# An antibody Fv against a staphylococcal beta flower protein

The surface this antibody covers is mostly one long loop, rich in charged residues, with neighbouring loops, a strand and a helix completing the site. It belongs to a 4-fold beta flower domain-containing protein from Staphylococcus.

Target sequence: MNFYDRNGNATAYTEDNTHVYLFNGKAVVYFQCNKVYGFNGSHLGWFENGCIRDLKGKCVMFSSKASGGPIKPIKNKAPGKNIKEDMPIKKNRKQVKIKNIYHIAWSRLSGIDFLLQGV

Starting antibody Fv: VH: EVQLLESGGGLVQPGGSLRLSCAASGFTDTTDLSSWVRQAPGKGLEWVSSISRDGSTTYYADSVKGRFTISRDNSKNTLYLQMNSLRAEDTAVYYCARTLYRGGGGYISMAVWGQGTTVTVSS VL: QAVLTQPASLSASPGASASLTCTLRSGILVSINRVYWYQQKPGSPPQYLLRYDPYLGKQQGSGVPSRFSGSKDASANAGILLISGLQSEDEADYYCMISHGRSDVFGGGTKLTVL

This is the structural model for those sequences.
């Protein structure tokens, strides 16, 4: 499953519906009960309805199964997947933030900037 | 500091087999992707194979797929390369290399290298 | 077309600078790929020098002098290894490497001669 940014560029992917990698092979976030966590333990947002959403409920990235939210661009061809890095140790999860209603706007964060918050 | 030492090289006829070993010693981050890289005489470096930390995922160069098998025994800190159906073009020095984790810099591929072991495939 | 292209040789004088290029194949963008650099002296194994990551920046190998630096040239689609203040011990073969298509791929290497 690929995740595309607001410009239609494939930014990240998952193969186990839990761990998310950049195409360069770096592990960046993981899902826990629809919550998006960085490996540093930060709660970054939500994964629901095929969309990764920031803490304000705004869409950061979408998959082919996305529903609701902003109008999605045409999906560009994804890059090749590199050798995966070994998964980092997951630090203790920090406090879950208040879940906002699914917003129809794009996040101000780029897909890359959102994902790097968890590094 | 991690130190890597390859063994198992030698002279073998075409169609033969060899098993290379790479022993790791010293301080290790025990969770590292490991690789084999070869260098034919007077030539450049060629990646051969890699294996994930837990051994669950393996990768092979097209030139060796179906003939070479990478494996590891983490209890012995040892990496292996089983080489079957050897060909003259497999003649090279074989290096093992290990990925290291550098915190905020992430993983560094092939950060540590062994001294190499020589494989000669000749009639 | 090769995945990575390096010039076969480069010569420079002691105290000068050398700029070693690693050009990625059309369709493989330097802007999203990590470029690794390795040094190999005659009769020795390769040694890791540095990596340039488009998101995380440069990571220098342990004990590698600061006169070695990494960057990219997006218009040429190339990784760059810059060696300033060249010393005779910098005479070596230099390889770039990227991960691509579930493989690691080395360039052909550049022989640096310090005259």
């Amino acid at each position: 499953m690929n995740f595309y940014d607001r410009n239609g560029n494939a930014t990240a992917y998952t193969e186990d519906n839990t761990h998310v990698y950049l195409f360069n092979g770096k592990a960046v976030v993981y899902f826990q009960c629809n919550k998006v966590y960085g490996f540093n333990g930060s709660h970054l947002g939500w994964f629901e309805n095929g969309c990764i959403r920031d803490l304000k409920g705004k869409c950061v990235m979408f998959s082919s199964k996305a529903s609701g939210g902003p109008i999605k661009p045409i999906k560009n061809k994804a890059p090749g997947k590199n050798i995966k890095e070994d998964m980092p140790i997951k630090k203790n999860r920090k406090q879950v933030k208040i879940k906002n209603i699914y917003h129809i706007a794009w996040s101000r964060l780029s897909g890359i900037d959102f994902l790097l918050q968890g590094v | 500091e991690v130190q890597l030492l390859e063994s198992g090289g030698g002279l073998v006829q075409p169609g033969g087999s060899l098993r290379l070993s790479c022993a790791a010693s010293g301080f290790t981050d025990t969770t590292d992707l490991s690789s084999w890289v070869r260098q034919a005489p007077g030539k450049g470096l060629e990646w051969v194979s890699s294996i994930s930390r837990d051994g669950s995922t393996t990768y092979y160069a097209d030139s060796v797929k179906g003939r070479f098998t990478i494996s590891r025994d983490n209890s012995k800190n040892t990496l292996y390369l089983q080489m079957n159906s050897l060909r003259a073009e497999d003649t090279a020095v074989y290096y093992c290399a290990r990925t290291l984790y550098r915190g905020g810099g992430g993983y560094i591929s092939m950060a540590v290298w062994g001294q190499g072991t020589t494989v000669t495939v000749s009639s | 077309q090769a995945v990575l292209t390096q010039p076969a040789s480069l010569s420079a004088s002691p105290g000068a600078s050398a700029s070693l290029t690693c050009t990625l194949r059309s369709g493989i963008l330097v802007s999203i790929n990590r470029v690794y650099w390795y040094q190999q002296k005659p009769g020795s194994p390769p040694q890791y020098l540095l990596r340039y990551d488009p998101y995380l920046g440069k990571q220098q190998g342990s004990g590698v002098p600061s006169r070695f630096s990494g960057s990219k040239d997006a218009s040429a689609n190339a990784g760059i290894l810059l060696i300033s203040g060249l010393q005779s011990e910098d005479e070596a073969d230099y390889y770039c490497m990227i991960s691509h298509g579930r493989s690691d791929v080395f360039g052909g290497g550049t022989k640096l001669t310090v005259l």

Residues are numbered sequentially along each chain, not by an antibody numbering scheme. Every structure and every effect on binding described here comes from computational prediction, not from measurement.

## 1. Heavy-chain Arg53 to Gly and light-chain Arg34 to Asn

Changing heavy-chain Arg53 to Gly and light-chain Arg34 to Asn is predicted to impair binding relative to the start. Arg53, in CDR-H2, hydrogen-bonds with target Asp86 and Met87, while Arg34, in CDR-L1, forms a salt bridge with target Glu85. The variant cannot be placed reliably on the target, and neither substitution can be blamed individually. Both are dropped.

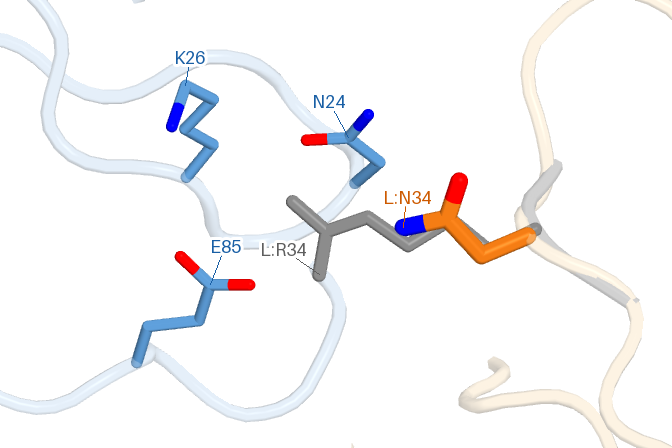
Light-chain Arg34 to Asn, overlaid on the earlier pose, with the old side chain gray, the new one orange and target Asn24, Lys26 and Glu85 blue. These views use one predicted model apiece and draw its polar contacts as dashes; only those that persist from model to model count as bonds in the text.

## 2. Light-chain Ser99 to Arg and Arg102 to Leu

With light-chain Ser99 to Arg and Arg102 to Leu, both in CDR-L3, the modelled interaction gets weaker. In the starting design, Ser99 hydrogen-bonds with target Asn82 and Ile83, and Arg102 pairs with target Glu15. Crowding at the first position or a lost charge pair at the second could be responsible, but the new pose is too uncertain to tell. The start remains the best design so far.

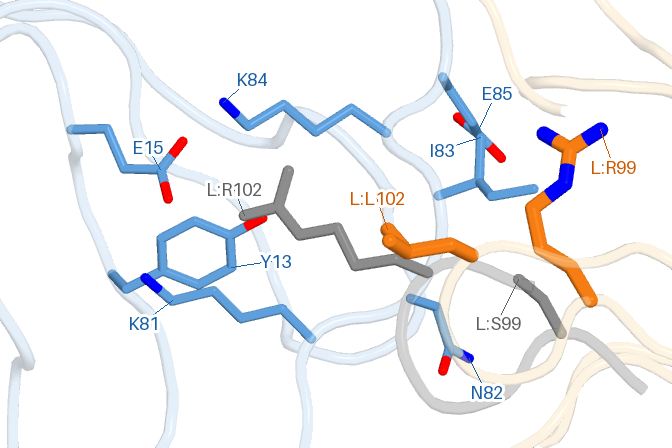
Light-chain Ser99 to Arg and Arg102 to Leu, with target Tyr13, Glu15 and Lys81 through Glu85.

## 3. Light-chain Asp104 to Tyr

Light-chain Asp104 to Tyr is predicted to improve binding greatly. The aspartate in CDR-L3 only grazes target Ile83, whereas tyrosine packs against it. An aromatic ring is probably a much better neighbour than a carboxylate for this hydrophobic side chain. The gain comes even though light-chain Arg102 loses its contacts with target Lys81, including an unfavourable approach of like charges. Tyr104 is carried forward.

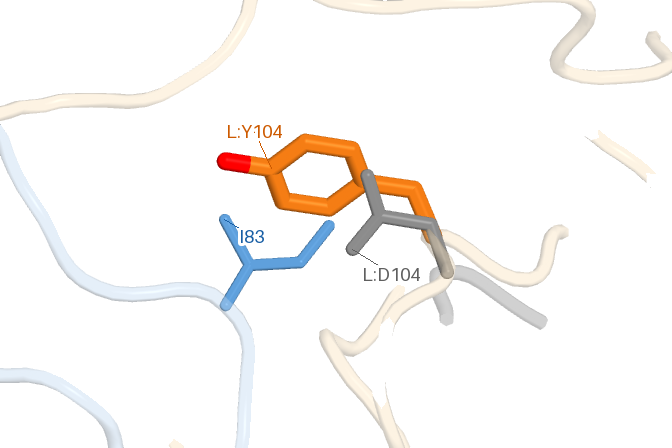
Light-chain Asp104 to Tyr beside target Ile83.

## 4. Light-chain Arg34 to Asn

Made alone on the best design so far, light-chain Arg34 to Asn leaves the modelled interaction much weaker. The arginine reaches both the backbone of target Asn24 and the carboxylate of target Glu85. Shorter, neutral asparagine cannot keep the salt bridge, which may matter in this background, although no dependable pose emerges to show it. Arg34 stays.

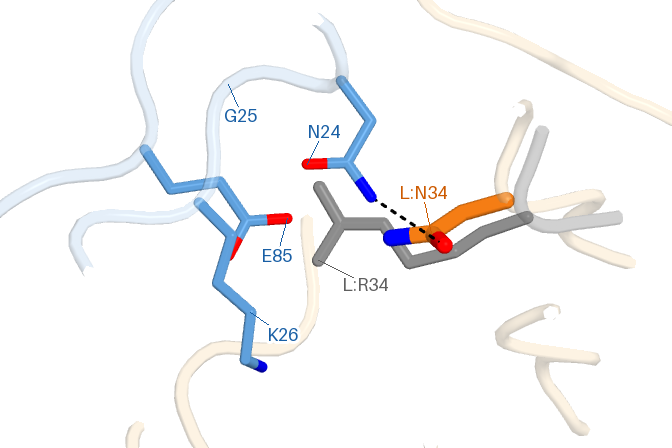
Light-chain Arg34 to Asn, with target Asn24, Gly25, Lys26 and Glu85.

## 5. Heavy-chain Asp32 to Leu

When heavy-chain Asp32 is changed to Leu, the modelled interaction gets stronger. The CDR-H1 aspartate makes only marginal contact with target Asp86, while leucine rests against it. The likely benefit is added packing together with the removal of a negative charge near another. Elsewhere, light-chain Arg34 engages target Asn24 and Glu85 more closely, while heavy-chain Arg53 loses a hydrogen bond and heavy-chain Tyr107 some packing. Leu32 is kept.

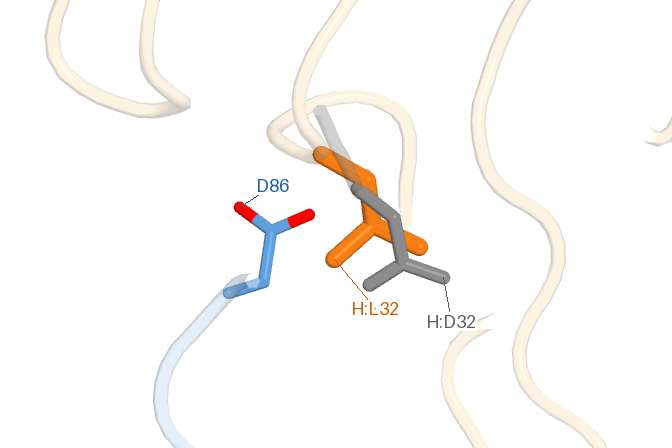
Heavy-chain Asp32 to Leu beside target Asp86.

## 6. Light-chain Tyr104 to Thr

Light-chain Tyr104 to Thr is predicted to impair binding severely. Threonine scarcely reaches target Ile83, which the ring covered, and heavy-chain Leu32 also loses its packing against target Asp86. This suggests that being uncharged is not enough at light-chain position 104: the side chain needs reach and surface too. The tyrosine is retained.

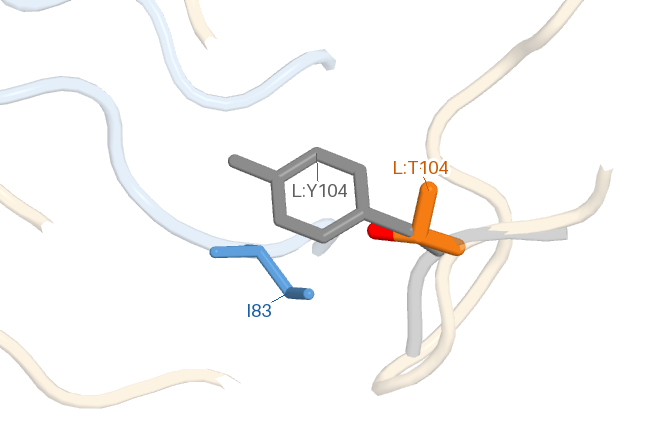
Light-chain Tyr104 to Thr beside target Ile83.

## 7. Heavy-chain Leu33 to Glu

Changing heavy-chain Leu33 to Glu weakens the modelled interaction. This CDR-H1 residue hydrogen-bonds to target Asp86 through its backbone, so the bond survives the substitution. However, heavy-chain Leu32 no longer lies against that aspartate, and new contacts from heavy-chain Tyr107 to target Glu85 and Met87 apparently do not compensate. An extra negative charge near this acidic stretch is a plausible cost, and Leu33 stays.

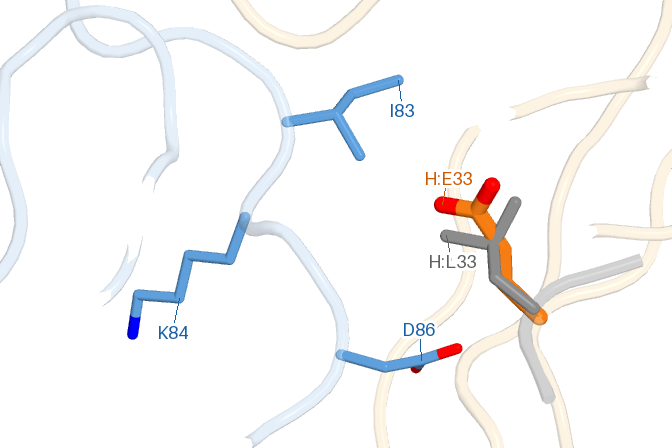
Heavy-chain Leu33 to Glu, with target Ile83, Lys84 and Asp86.

## 8. Light-chain Pro54 to Ile

With light-chain Pro54 to Ile, the modelled interaction becomes far weaker. The proline only brushes target Asn24, and the variant has no trustworthy pose, so contacts do not explain the loss. Because proline restricts the backbone, it may hold CDR-L2 in a shape that presents neighbouring Tyr55 to the target. The substitution is discarded.

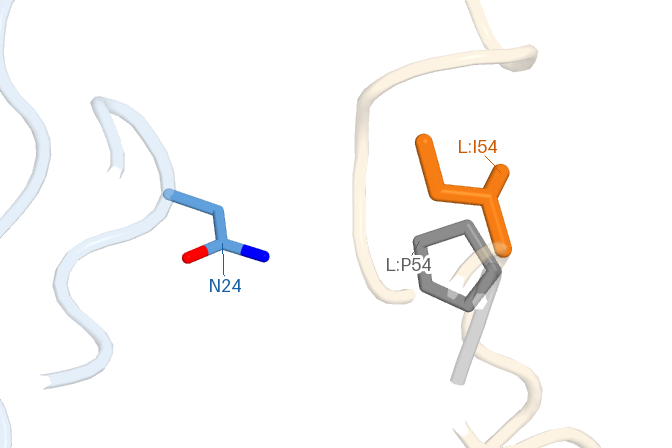
Light-chain Pro54 to Ile near target Asn24.

## 9. Light-chain Ser99 to Tyr

Light-chain Ser99 to Tyr brings a large drop in predicted binding. Serine fits closely against target Asn82, bonding to it through its own backbone, while its hydroxyl bonds to the backbone of target Ile83. The variant's placement is uncertain, but tyrosine is probably too large to reproduce that arrangement. This reading also fits design 2, which put a bulky arginine here. Ser99 remains.

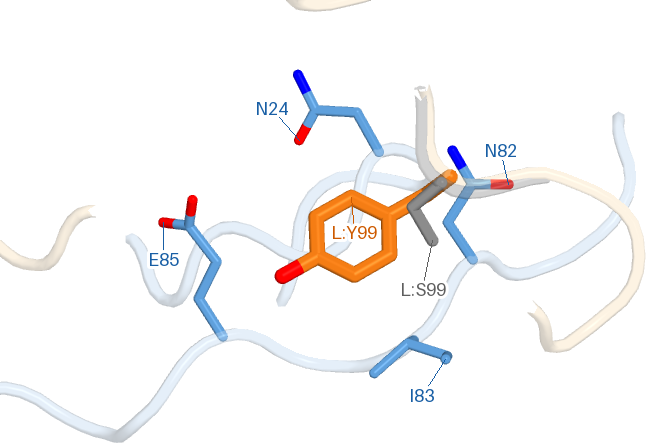
Light-chain Ser99 to Tyr, overlaid on the earlier pose, with target Asn24, Asn82, Ile83 and Glu85.

## 10. Light-chain Tyr55 to Met

The substitution of light-chain Tyr55 to Met is predicted to impair binding sharply. This CDR-L2 tyrosine lies on a hydrophobic patch made by target Leu22, from a strand, and target Ile112 and Leu116, both helical. Methionine is also hydrophobic, but its flexible chain may be a poor replacement for a broad, rigid ring. Its contacts cannot be assigned with confidence, and Tyr55 is kept.

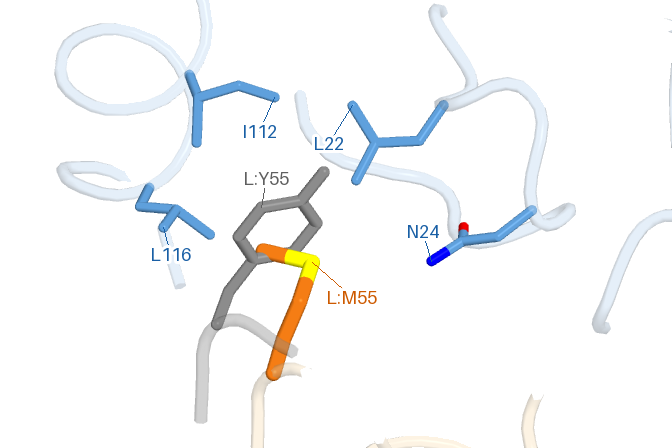
Light-chain Tyr55 to Met, with target Leu22, Asn24, Ile112 and Leu116.

## 11. Light-chain Arg34 to Asn and Gly101 to Asn

Together, light-chain Arg34 to Asn and Gly101 to Asn make the modelled interaction stronger. Position 34 gives up its hydrogen bonds to target Asn24 and its salt bridge with target Glu85, keeping only faint contact. Position 101, in CDR-L3, trades a backbone hydrogen bond with target Ile83 for a light touch on target Lys81 and Asn82.

The gains appear elsewhere. Light-chain Arg102 forms a salt bridge with target Glu15 and a backbone hydrogen bond with target Lys81, and heavy-chain Tyr107 meets target Met87. The contrast with design 4 suggests that Asn34 depends on its context, but Asn101 is never tested alone and heavy-chain Leu32 has also arrived since then. Both substitutions go forward, with the credit belonging to the pair.

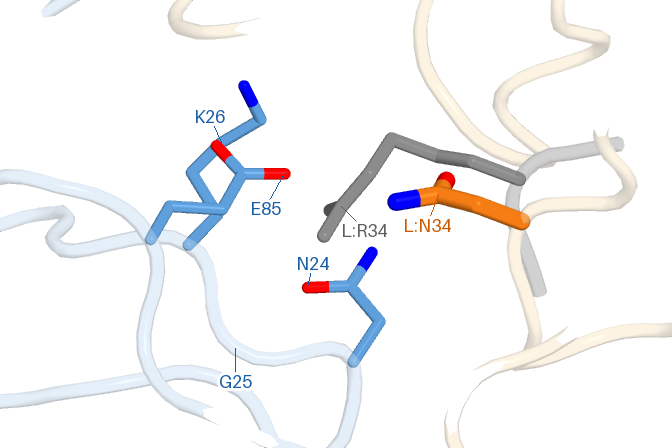
Light-chain Arg34 to Asn among target Asn24, Gly25, Lys26 and Glu85.

## 12. Light-chain Tyr104 to Leu

After light-chain Tyr104 to Leu, the modelled interaction is much weaker. Leucine still packs against target Ile83, so the contacts offer no clear explanation. Since aspartate, threonine and leucine all fare far worse than tyrosine, the ring's size and flat shape, or its hydroxyl, may matter beyond simple hydrophobicity. Design 11 remains the best design so far.

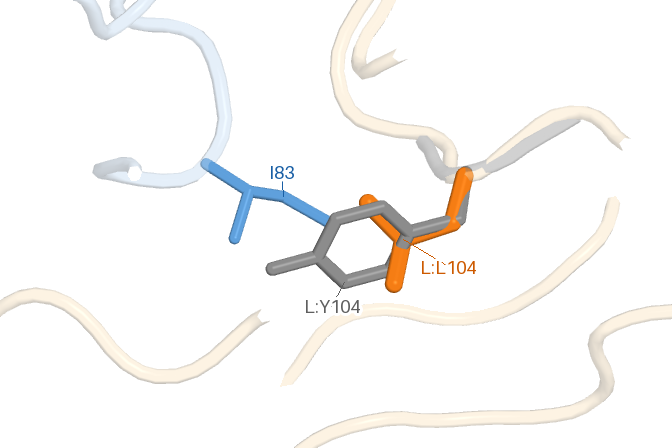
Light-chain Tyr104 to Leu beside target Ile83, with the earlier binder overlaid on the new pose.

## 13. Heavy-chain Leu32 to Asp

Returning heavy-chain Leu32 to Asp is predicted to impair binding substantially. Packing against target Asp86 gives way to a close approach of two negative charges. Heavy-chain Arg53 regains contacts with target Asp86 and Met87, but evidently not enough to offset this. The result supports the interpretation of design 5, and Leu32 stays.

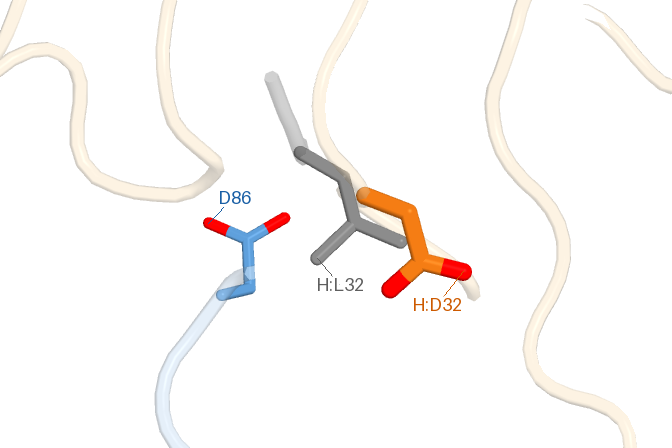
Heavy-chain Leu32 to Asp beside target Asp86.

## 14. Light-chain Ser103 to Val

Light-chain Ser103 to Val is predicted to improve binding. Neither residue has much contact with target Ile83, so the effect is probably indirect. Light-chain Asn34 gains a hydrogen bond to target Asn24, and light-chain Tyr55 now packs against the same residue. Branched valine may adjust CDR-L3 and with it the seating of the light chain. Val103 is carried forward.

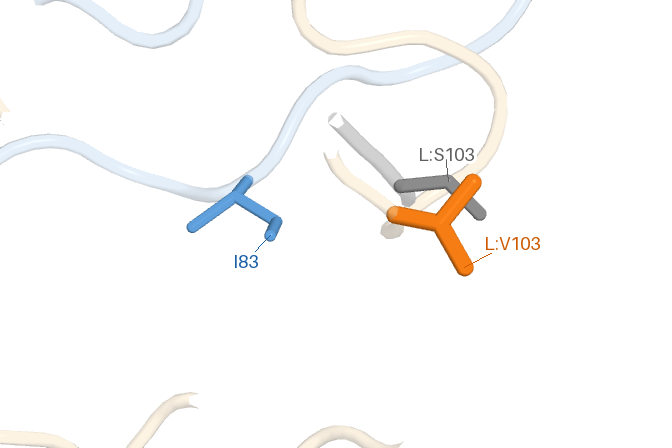
Light-chain Ser103 to Val near target Ile83.

## 15. Light-chain Asn34 to Asp

Changing light-chain Asn34 to Asp makes the modelled interaction far weaker. Asparagine hydrogen-bonds to target Asn24 and Glu85. Aspartate gains a salt bridge with target Lys26, but it has no amide to donate hydrogen bonds and puts a negative charge beside target Glu85, which probably costs more. Heavy-chain Leu32 and light-chain Tyr55 also lose packing against target Asp86 and Asn24, respectively. Asn34 is retained.

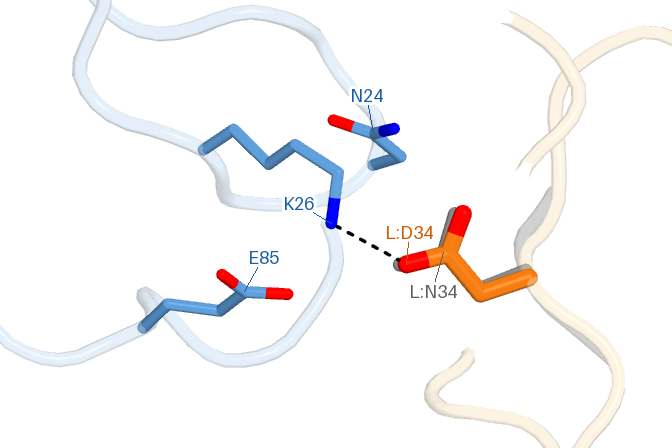
Light-chain Asn34 to Asp, with target Asn24, Lys26 and Glu85.

## The resulting design

Design 14 is the best overall, with far stronger predicted binding than the start. It carries heavy-chain Asp32 to Leu and light-chain Arg34 to Asn, Gly101 to Asn, Ser103 to Val and Asp104 to Tyr.

Final antibody Fv: VH: EVQLLESGGGLVQPGGSLRLSCAASGFTDTTLLSSWVRQAPGKGLEWVSSISRDGSTTYYADSVKGRFTISRDNSKNTLYLQMNSLRAEDTAVYYCARTLYRGGGGYISMAVWGQGTTVTVSS VL: QAVLTQPASLSASPGASASLTCTLRSGILVSINNVYWYQQKPGSPPQYLLRYDPYLGKQQGSGVPSRFSGSKDASANAGILLISGLQSEDEADYYCMISHNRVYVFGGGTKLTVL

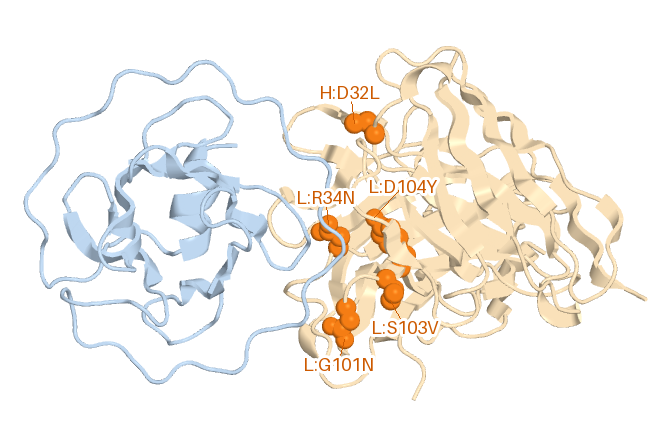
The whole final complex, with the target pale blue, the binder pale orange and the side chains that differ from the start as orange spheres.

## What this target wants from a binder

The predictions favor tyrosines at two hydrophobic spots: light-chain position 104 against target Ile83, and light-chain position 55 against target Leu22 and Ile112, with light-chain Pro54 preserved next to it. Along the target's long loop, they favor a small hydrogen-bonding serine at light-chain position 99 and leucines at heavy-chain positions 32 and 33, beside target Asp86.

Light-chain position 34 appears to need a hydrogen-bond donor for target Asn24 and Glu85, either arginine or, in the later designs with light-chain Asn101, asparagine. The best design also keeps light-chain Arg102 paired with target Glu15, and valine is preferred to serine at light-chain position 103.

The predictions disfavor acidic side chains facing target Glu85 and Asp86, bulk at light-chain position 99, and every non-aromatic replacement tried for the two tyrosines.